Client: The target is the transcriptional regulator MraZ, from Bacillota.

Target sequence: MLIGSYTHNVDAKGRIFIPAKWREDLGDTIIVTRGLMGDESRCLFAMSVESWKEYAARFSQLPITDASAQDIRRITFANACDCELDKQGRVLISSNLREFAGLENEATLIGVDNRVEIWSSKNWERKNALIAERCDKELERLARLGI

Starting binder: SNEGEFKVQTFFLMEEAGKLRAKLVRKAKENPDQKPRIERAIAVVDEQLRMLADAYENGGEADDLDTIDFVLQLLLMIFQ

Here is the predicted structure of the unmutated complex.
């Protein structure tokens, strides 16, 4: 189970440390691709091979006649990289994925149960503030409903 | 495109909401003492499914999908 938040520098080659706590769950090969957020937010998803297989299988259910949904499937698979964990616990993020997510000198890594999300620290700060506001409203609503 | 991403996210959320709904129905049967509470949660999921069906057909706002996603994950955590 992947939990927590870590902020690391992105080195000159585009490598990012993977927290030691996550390395057993992620394994030696980590699949990295474009994150799917449904909005203009841009992050990367990093998954174990096993979690990637589960995530990838969800795309097979999309209507084959929906060209825009099928294009998202194509982009997700075409940008997926098998990233090997090096001896120092780092992975190299390809330049096209770094450009997509706006990664510069610093990345914030978020554990989300079966995946890691890799964000530019600037974009995460903005997203996290929006999440906090939404969380309070919905917790109050569910409490009023007795849930 | 933003349209494709919206449709894929809506589709994935409909799958998740359907699975959660089925789980809650089973839990209500297995836990009679919790049944009224669980049935209120099912009503919330049904509200989310109606919003998702409309969004899939007619489009919508990404913030609405984010809110739906949060509600579904919160219910999953509560009724795990």
């Amino acid at each position: 189970m992947l939990i927590g938040s870590y902020t690391h520098n992105v080195d000159a080659k585009g490598r990012i440390f993977i927290p030691a706590k996550w390395r057993e769950d992620l394994g030696d090969t980590i699949i990295v691709t474009r994150g799917l957020m449904g909005d203009e937010s841009r992050c990367l998803f990093a998954m174990s091979v096993e979690s990637w297989k589960e995530y990838a299988a969800r795309f097979s259910q999309l209507p084959i006649t929906d060209a825009s949904a099928q294009d998202i499937r194509r982009i997700t698979f075409a940008n997926a990289c098998d990233c090997e964990l090096d001896k120092q616990g780092r992975v190299l993020i390809s330049s096209n994925l770094r450009e997509f997510a706006g990664l510069e000198n610093e990345a914030t890594l978020i554990g989300v149960d079966n995946r890691v999300e890799i964000w530019s620290s600037k974009n995460w700060e903005r997203k996290n503030a929006l999440i906090a506001e939404r969380c309070d409203k919905e917790l109050e609503r569910l409490a009023r409903l007795g849930i | 495109s933003n349209e494709g991403e919206f449709k894929v996210q809506t589709f994935f959320l409909m799958e998740e909401a359907g699975k959660l709904r089925a789980k809650l129905v089973r839990k209500a049967k297995e836990n009679p003492d919790q049944k009224p509470r669980i049935e209120r949660a099912i009503a919330v999921v049904d509200e989310q499914l109606r919003m998702l069906a409309d969004a899939y057909e007619n489009g919508g706002e990404a913030d609405d999908l984010d809110t739906i996603d949060f509600v579904l994950q919160l219910l999953l955590m509560i009724f795990q």

Consultant: The structures and binding effects here are model predictions, so experiments might show something different.

Client: Should I expect Q9R to leave binding intact, or change it?

Consultant: Expect a change for the better. In the binder's first helix, Gln9 rests against target Gly38. Arg9 instead lies against target Leu36 and Met37 and hydrogen-bonds to the Met37 backbone, while binder Glu5 gains a hydrogen bond to the Gly38 backbone. A firmer hold on this loop probably helps. This design becomes the current lead.

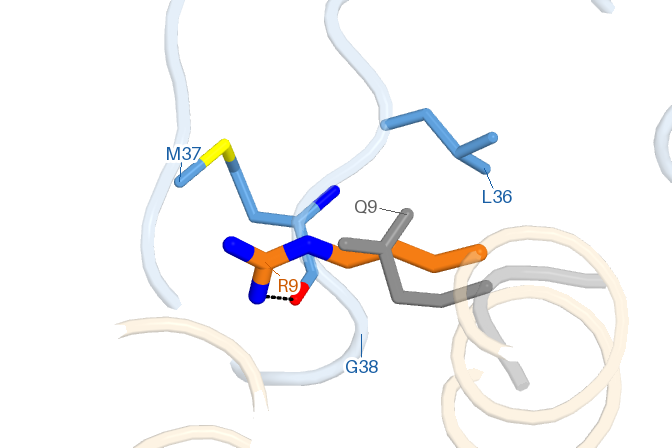
Q9R beside Leu36, Met37 and Gly38, with the old side chain gray, the new one orange and target residues blue. Throughout, dashed lines are the polar contacts of just the one model drawn; some don't hold up in repeat predictions, and the text doesn't count them.

Client: What is the expected outcome of F79L relative to the current lead?

Consultant: Likely comparable binding. Phe79, in the binder's terminal loop, sits against target Ile147, which leucine only grazes. A sizeable hydrophobic side chain may be enough here. The lead keeps Phe79.

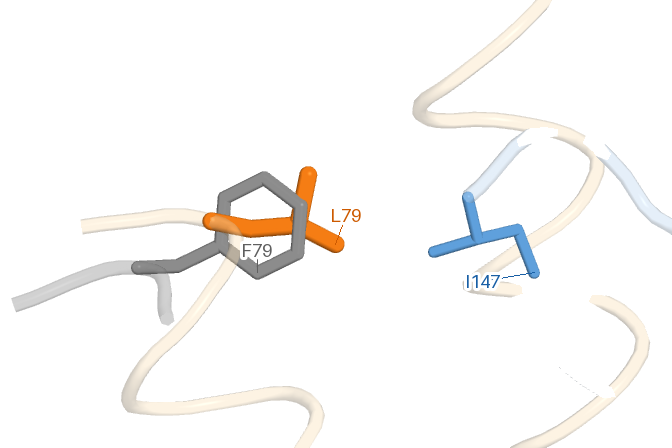
F79L beside target Ile147.

Client: What does I78R do to binding?

Consultant: Nothing notable is predicted. Ile78, in the binder's third helix, hardly reaches target Ile147. The longer arginine does settle against it, but to no evident benefit, so Ile78 stays.

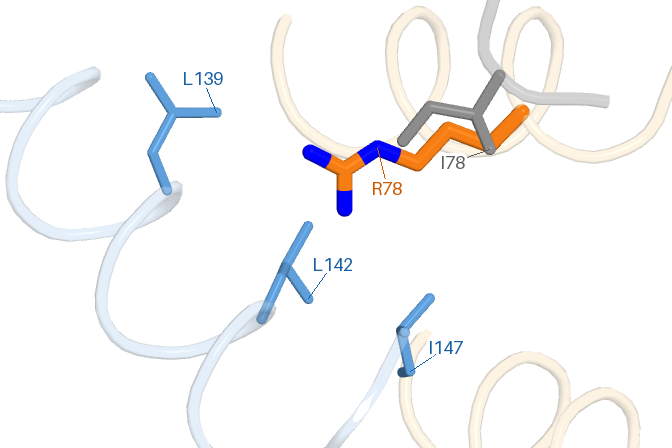
I78R with target Leu139, Leu142 and Ile147.

Client: Is V71T likely to gain or lose affinity?

Consultant: Neither; predicted affinity holds. Val71, in the binder's third helix, touches target Glu138. The similarly sized threonine keeps that contact, hydrogen-bonds to Glu138 and reaches target Leu142. The cost of taking its hydroxyl out of water may offset these gains. The lead is unchanged.

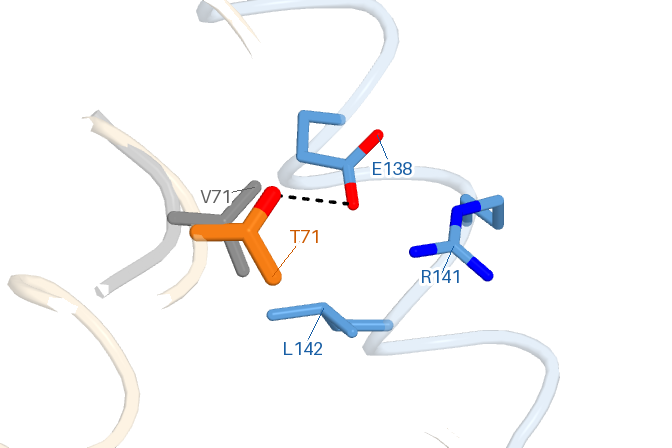
V71T with target Glu138, Arg141 and Leu142.

Client: Should the Q80V design bind worse than the current lead?

Consultant: No, it is predicted to bind about the same. Neither side chain at the binder's last position makes lasting contact with the target, and binder Ala41 loses contact with target Ile147 without apparent cost. Gln80 stays.

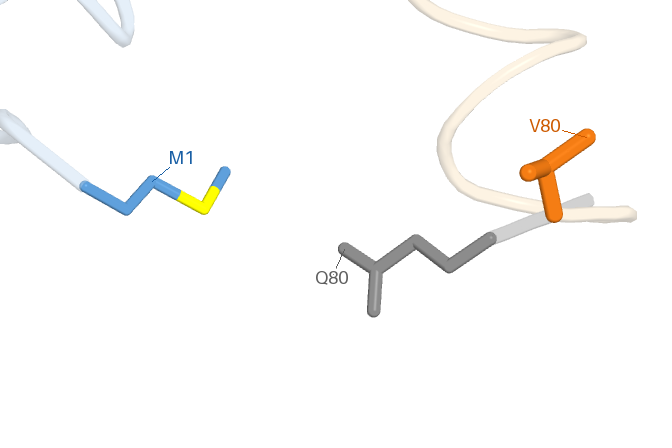
Q80V with target Met1.

Client: Is E16D an upgrade or a downgrade?

Consultant: A predicted upgrade. Glu16, in the binder's first helix, lies along target Arg58 and forms a salt bridge with it. Aspartate keeps only the bridge. The shorter, less flexible acid may hold that pairing more easily, though the contacts alone do not explain the gain. The current lead is now Q9R/E16D.

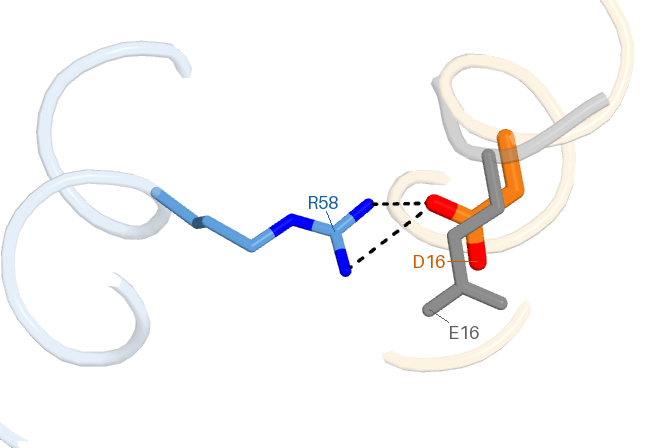
E16D beside target Arg58.

Client: Would A62F change binding or leave it intact?

Consultant: It is expected to leave it intact. In the binder's third helix, Ala62 touches target Asp39, whereas phenylalanine meets target Met37 and Gly38. Contacts around that loop shift, and binder Arg9 loses its hydrogen bond to Met37, so gains and losses may cancel. Ala62 stays.

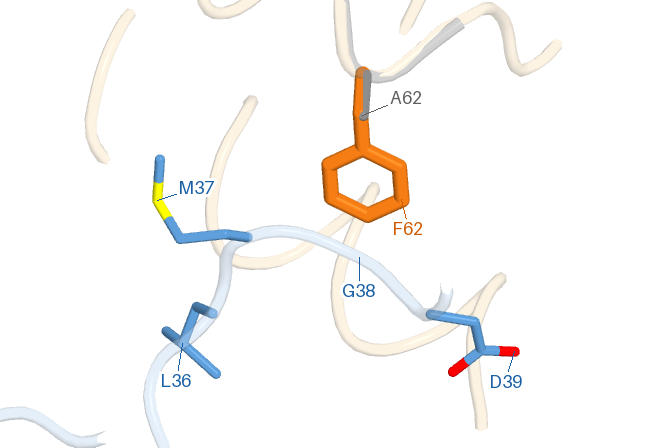
A62F with target Leu36, Met37, Gly38 and Asp39.

Client: How should F12V compare with the current lead?

Consultant: Binding is predicted to be impaired. Phe12, in the binder's first helix, nestles among target Leu36, Tyr55, Arg58 and Phe59, with a backbone hydrogen bond to Arg58. Valine loses that bond and no longer reaches Leu36 or Phe59. It seems too small for this largely hydrophobic patch, so the lead keeps Phe12.

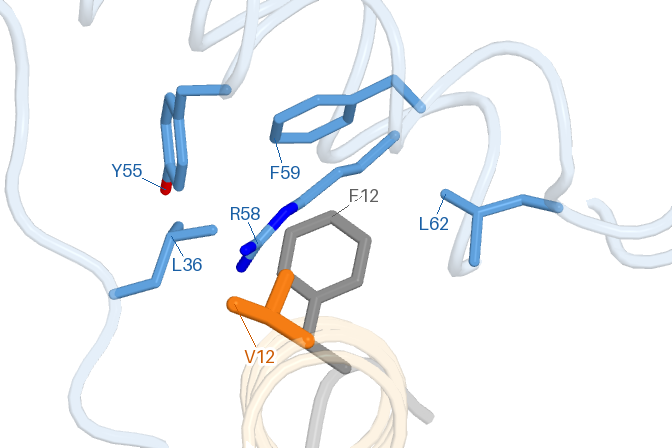
F12V with target Leu36, Tyr55, Arg58, Phe59 and Leu62.

Client: What does R9D do to binding?

Consultant: It weakens predicted binding. Aspartate only brushes target Leu36, Met37 and Gly38, giving up the close fit and hydrogen bond of binder Arg9. Binder Asn2 also loses its contacts with this loop. Shorter reach is a plausible cause, perhaps compounded by negative charge near target Asp39 and Glu40. Arg9 stays.

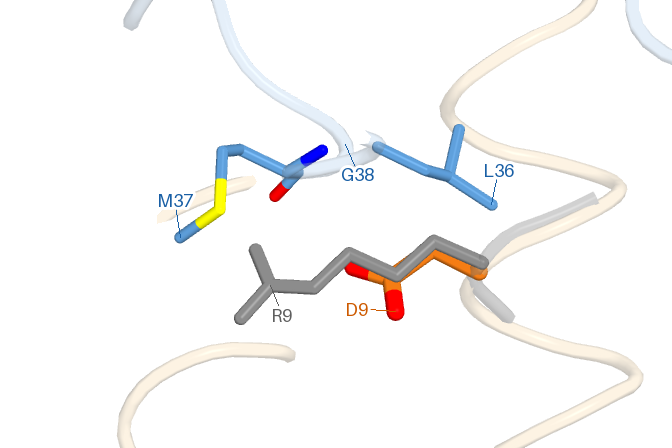
R9D with target Leu36, Met37 and Gly38.

Client: Would you expect G4A to gain or lose affinity?

Consultant: Neither; affinity is expected to hold. Gly4, in the binder's first helix, scarcely meets target Ser68 and Ile72, and alanine's methyl group contacts both. Elsewhere, binder Thr67 loses a hydrogen bond to target Arg134. With no net benefit, the lead keeps Gly4.

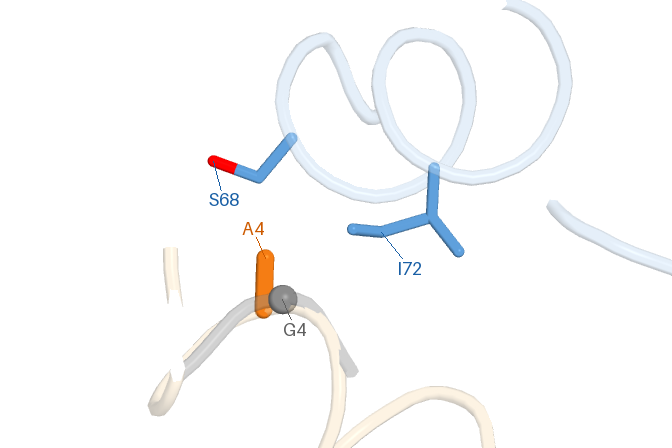
G4A beside target Ser68 and Ile72.

Client: We are deciding what to keep, so should Q48T bind worse than the current lead?

Consultant: No, modelled binding is about the same. Gln48, in the binder's second helix, only skims target Arg141, and threonine has no stable contact, so there seems little to lose. The lead stands.

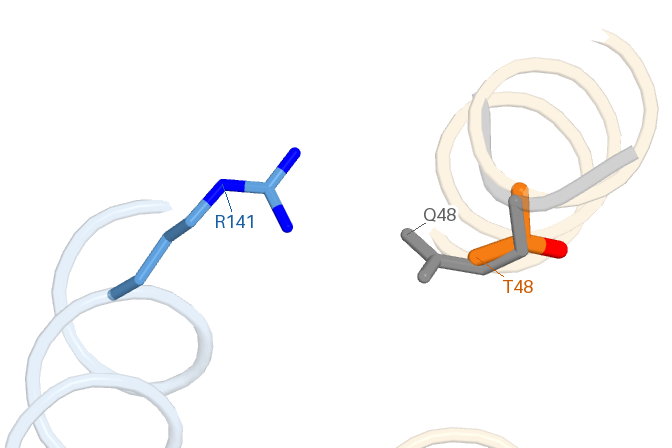
Q48T with target Arg141.

Client: For binding, is F70I an upgrade or a downgrade?

Consultant: An upgrade, by prediction. Phe70, in the binder's third helix, contacts target Cys135, Glu138 and Leu139. Isoleucine gives up Leu139 but adds Ile131 and Arg134 on that helix. Binder Leu74, Leu75 and Arg37 also gain contacts with target Glu138, Leu142 and Ile147, respectively, suggesting that the smaller, branched side chain lets the surfaces fit more closely. The current lead becomes Q9R/E16D/F70I.

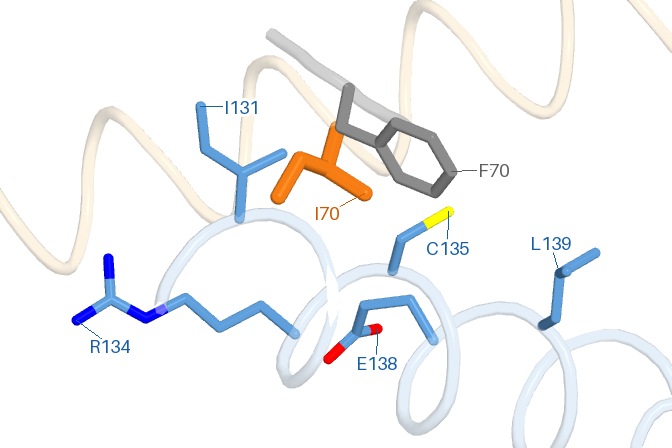
F70I with target Ile131, Arg134, Cys135, Glu138 and Leu139.

Client: Should I expect A41N to leave binding intact, or change it?

Consultant: Expect a large change for the worse. Ala41, in the binder's second helix, sits against target Ile147. Asparagine still touches it, but binder Arg37 and Arg40 no longer do, and Arg37 loses its hydrogen bond to the Ile147 backbone. The larger, polar side chain probably crowds the target's hydrophobic tail out of place. Ala41 stays.

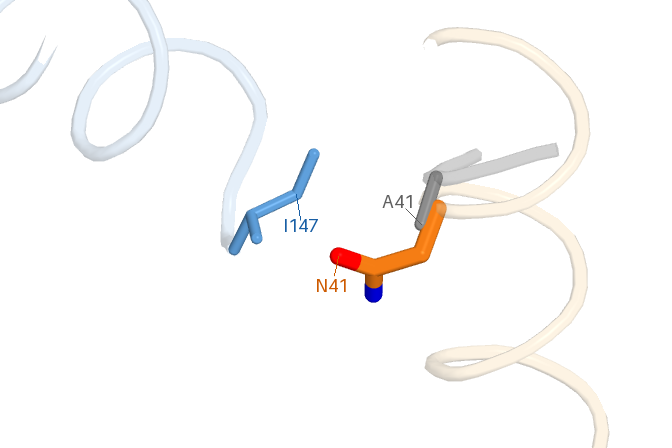
A41N beside target Ile147.

Client: What outcome is expected for F79A against the current lead?

Consultant: Likely impaired binding. Binder Phe79 contacts target Ile147, while alanine makes no lasting target contact. Binder Ile78 now meets Ile147 but apparently cannot compensate. Since leucine is tolerated in an earlier design, hydrophobic bulk seems to matter more than the ring itself. The lead keeps Phe79.

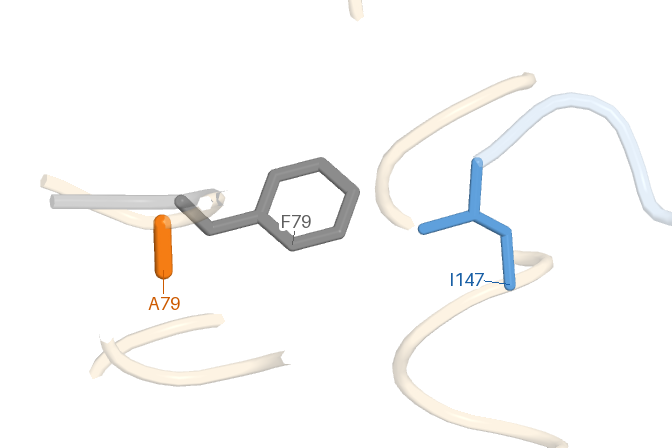
F79A with target Ile147.

Client: What does F6Q do to binding?

Consultant: Computed binding holds steady. Phe6, in the binder's first helix, makes only glancing contact with target Gly38, while glutamine hydrogen-bonds to its backbone. That bond may merely replace one with water. Phe6 stays.

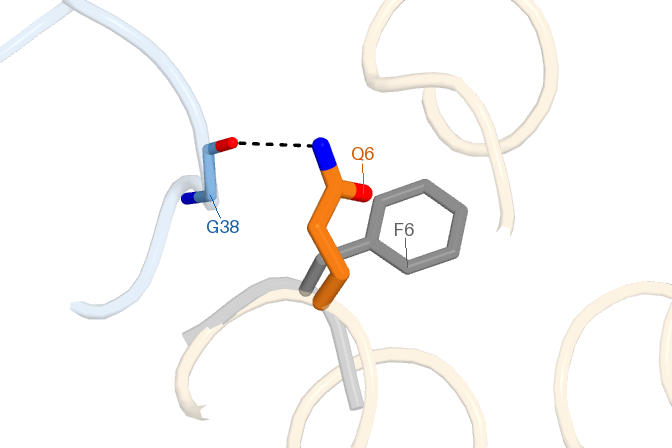
F6Q beside target Gly38.

Client: Is E15Q likely to gain or lose affinity?

Consultant: Likely neither, on the predictions. Glu15, in the binder's first helix, forms a salt bridge with target Arg58. Glutamine replaces it with hydrogen bonds to Arg58, including its backbone, and to target Gln61. The trade appears even, and the lead is unchanged.

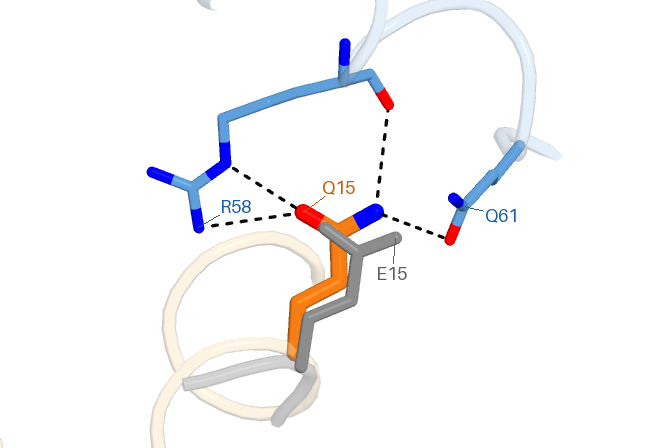
E15Q with target Arg58 and Gln61.

Client: Should K7E bind worse than the current lead?

Consultant: No, it is expected to bind about the same. Lys7, in the binder's first helix, forms a salt bridge with target Asp66, and glutamate puts a like charge there instead. The contacts do not explain why this is tolerated. Lys7 stays.

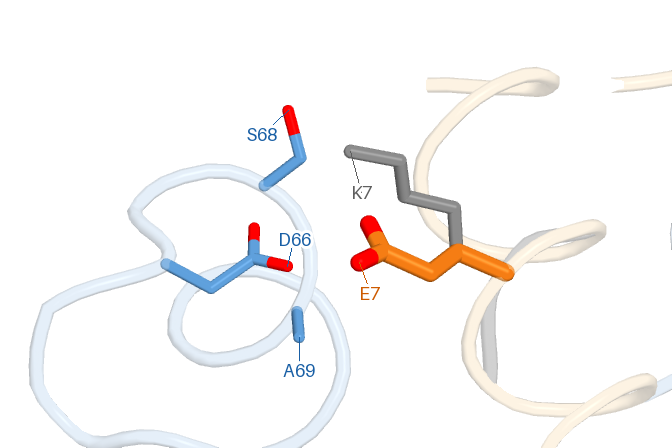
K7E with target Asp66, Ser68 and Ala69.

Client: Which design is best overall?

Consultant: Q9R/E16D/F70I, which is predicted to bind far better than the starting binder and has a confidently modelled interface.

Its sequence: SNEGEFKVRTFFLMEDAGKLRAKLVRKAKENPDQKPRIERAIAVVDEQLRMLADAYENGGEADDLDTIDIVLQLLLMIFQ

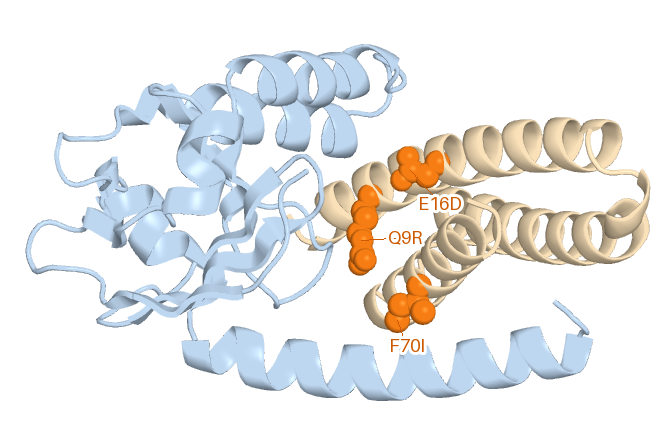
The whole Q9R/E16D/F70I complex, with the target pale blue, the binder pale orange and the substituted side chains as orange spheres.

Client: What does this target want from a binder?

Consultant: On the binder's first helix, the predictions favor a large hydrophobic residue, Phe12, against target Leu36, Tyr55 and Phe59, with binder Val8 alongside. They also favor the long Arg9 reaching the backbone of target Met37, and the short, acidic Asp16 paired with target Arg58.

On the binder's third helix, they favor branched Ile70 over phenylalanine, joining Leu74 and Leu75 along the target helix from Ile131 to Leu142. Around target Ile147, they favor a small residue at binder position 41, which seems to leave room for Arg37 and Arg40 to grip the target's tail, and hydrophobic bulk at binder position 79.

They argue most strongly against asparagine at binder position 41, and also against aspartate at 9, valine at 12 and alanine at 79. An added contact or hydrogen bond is not enough in itself: those at binder positions 4, 6, 71 and 78 leave predicted binding about the same.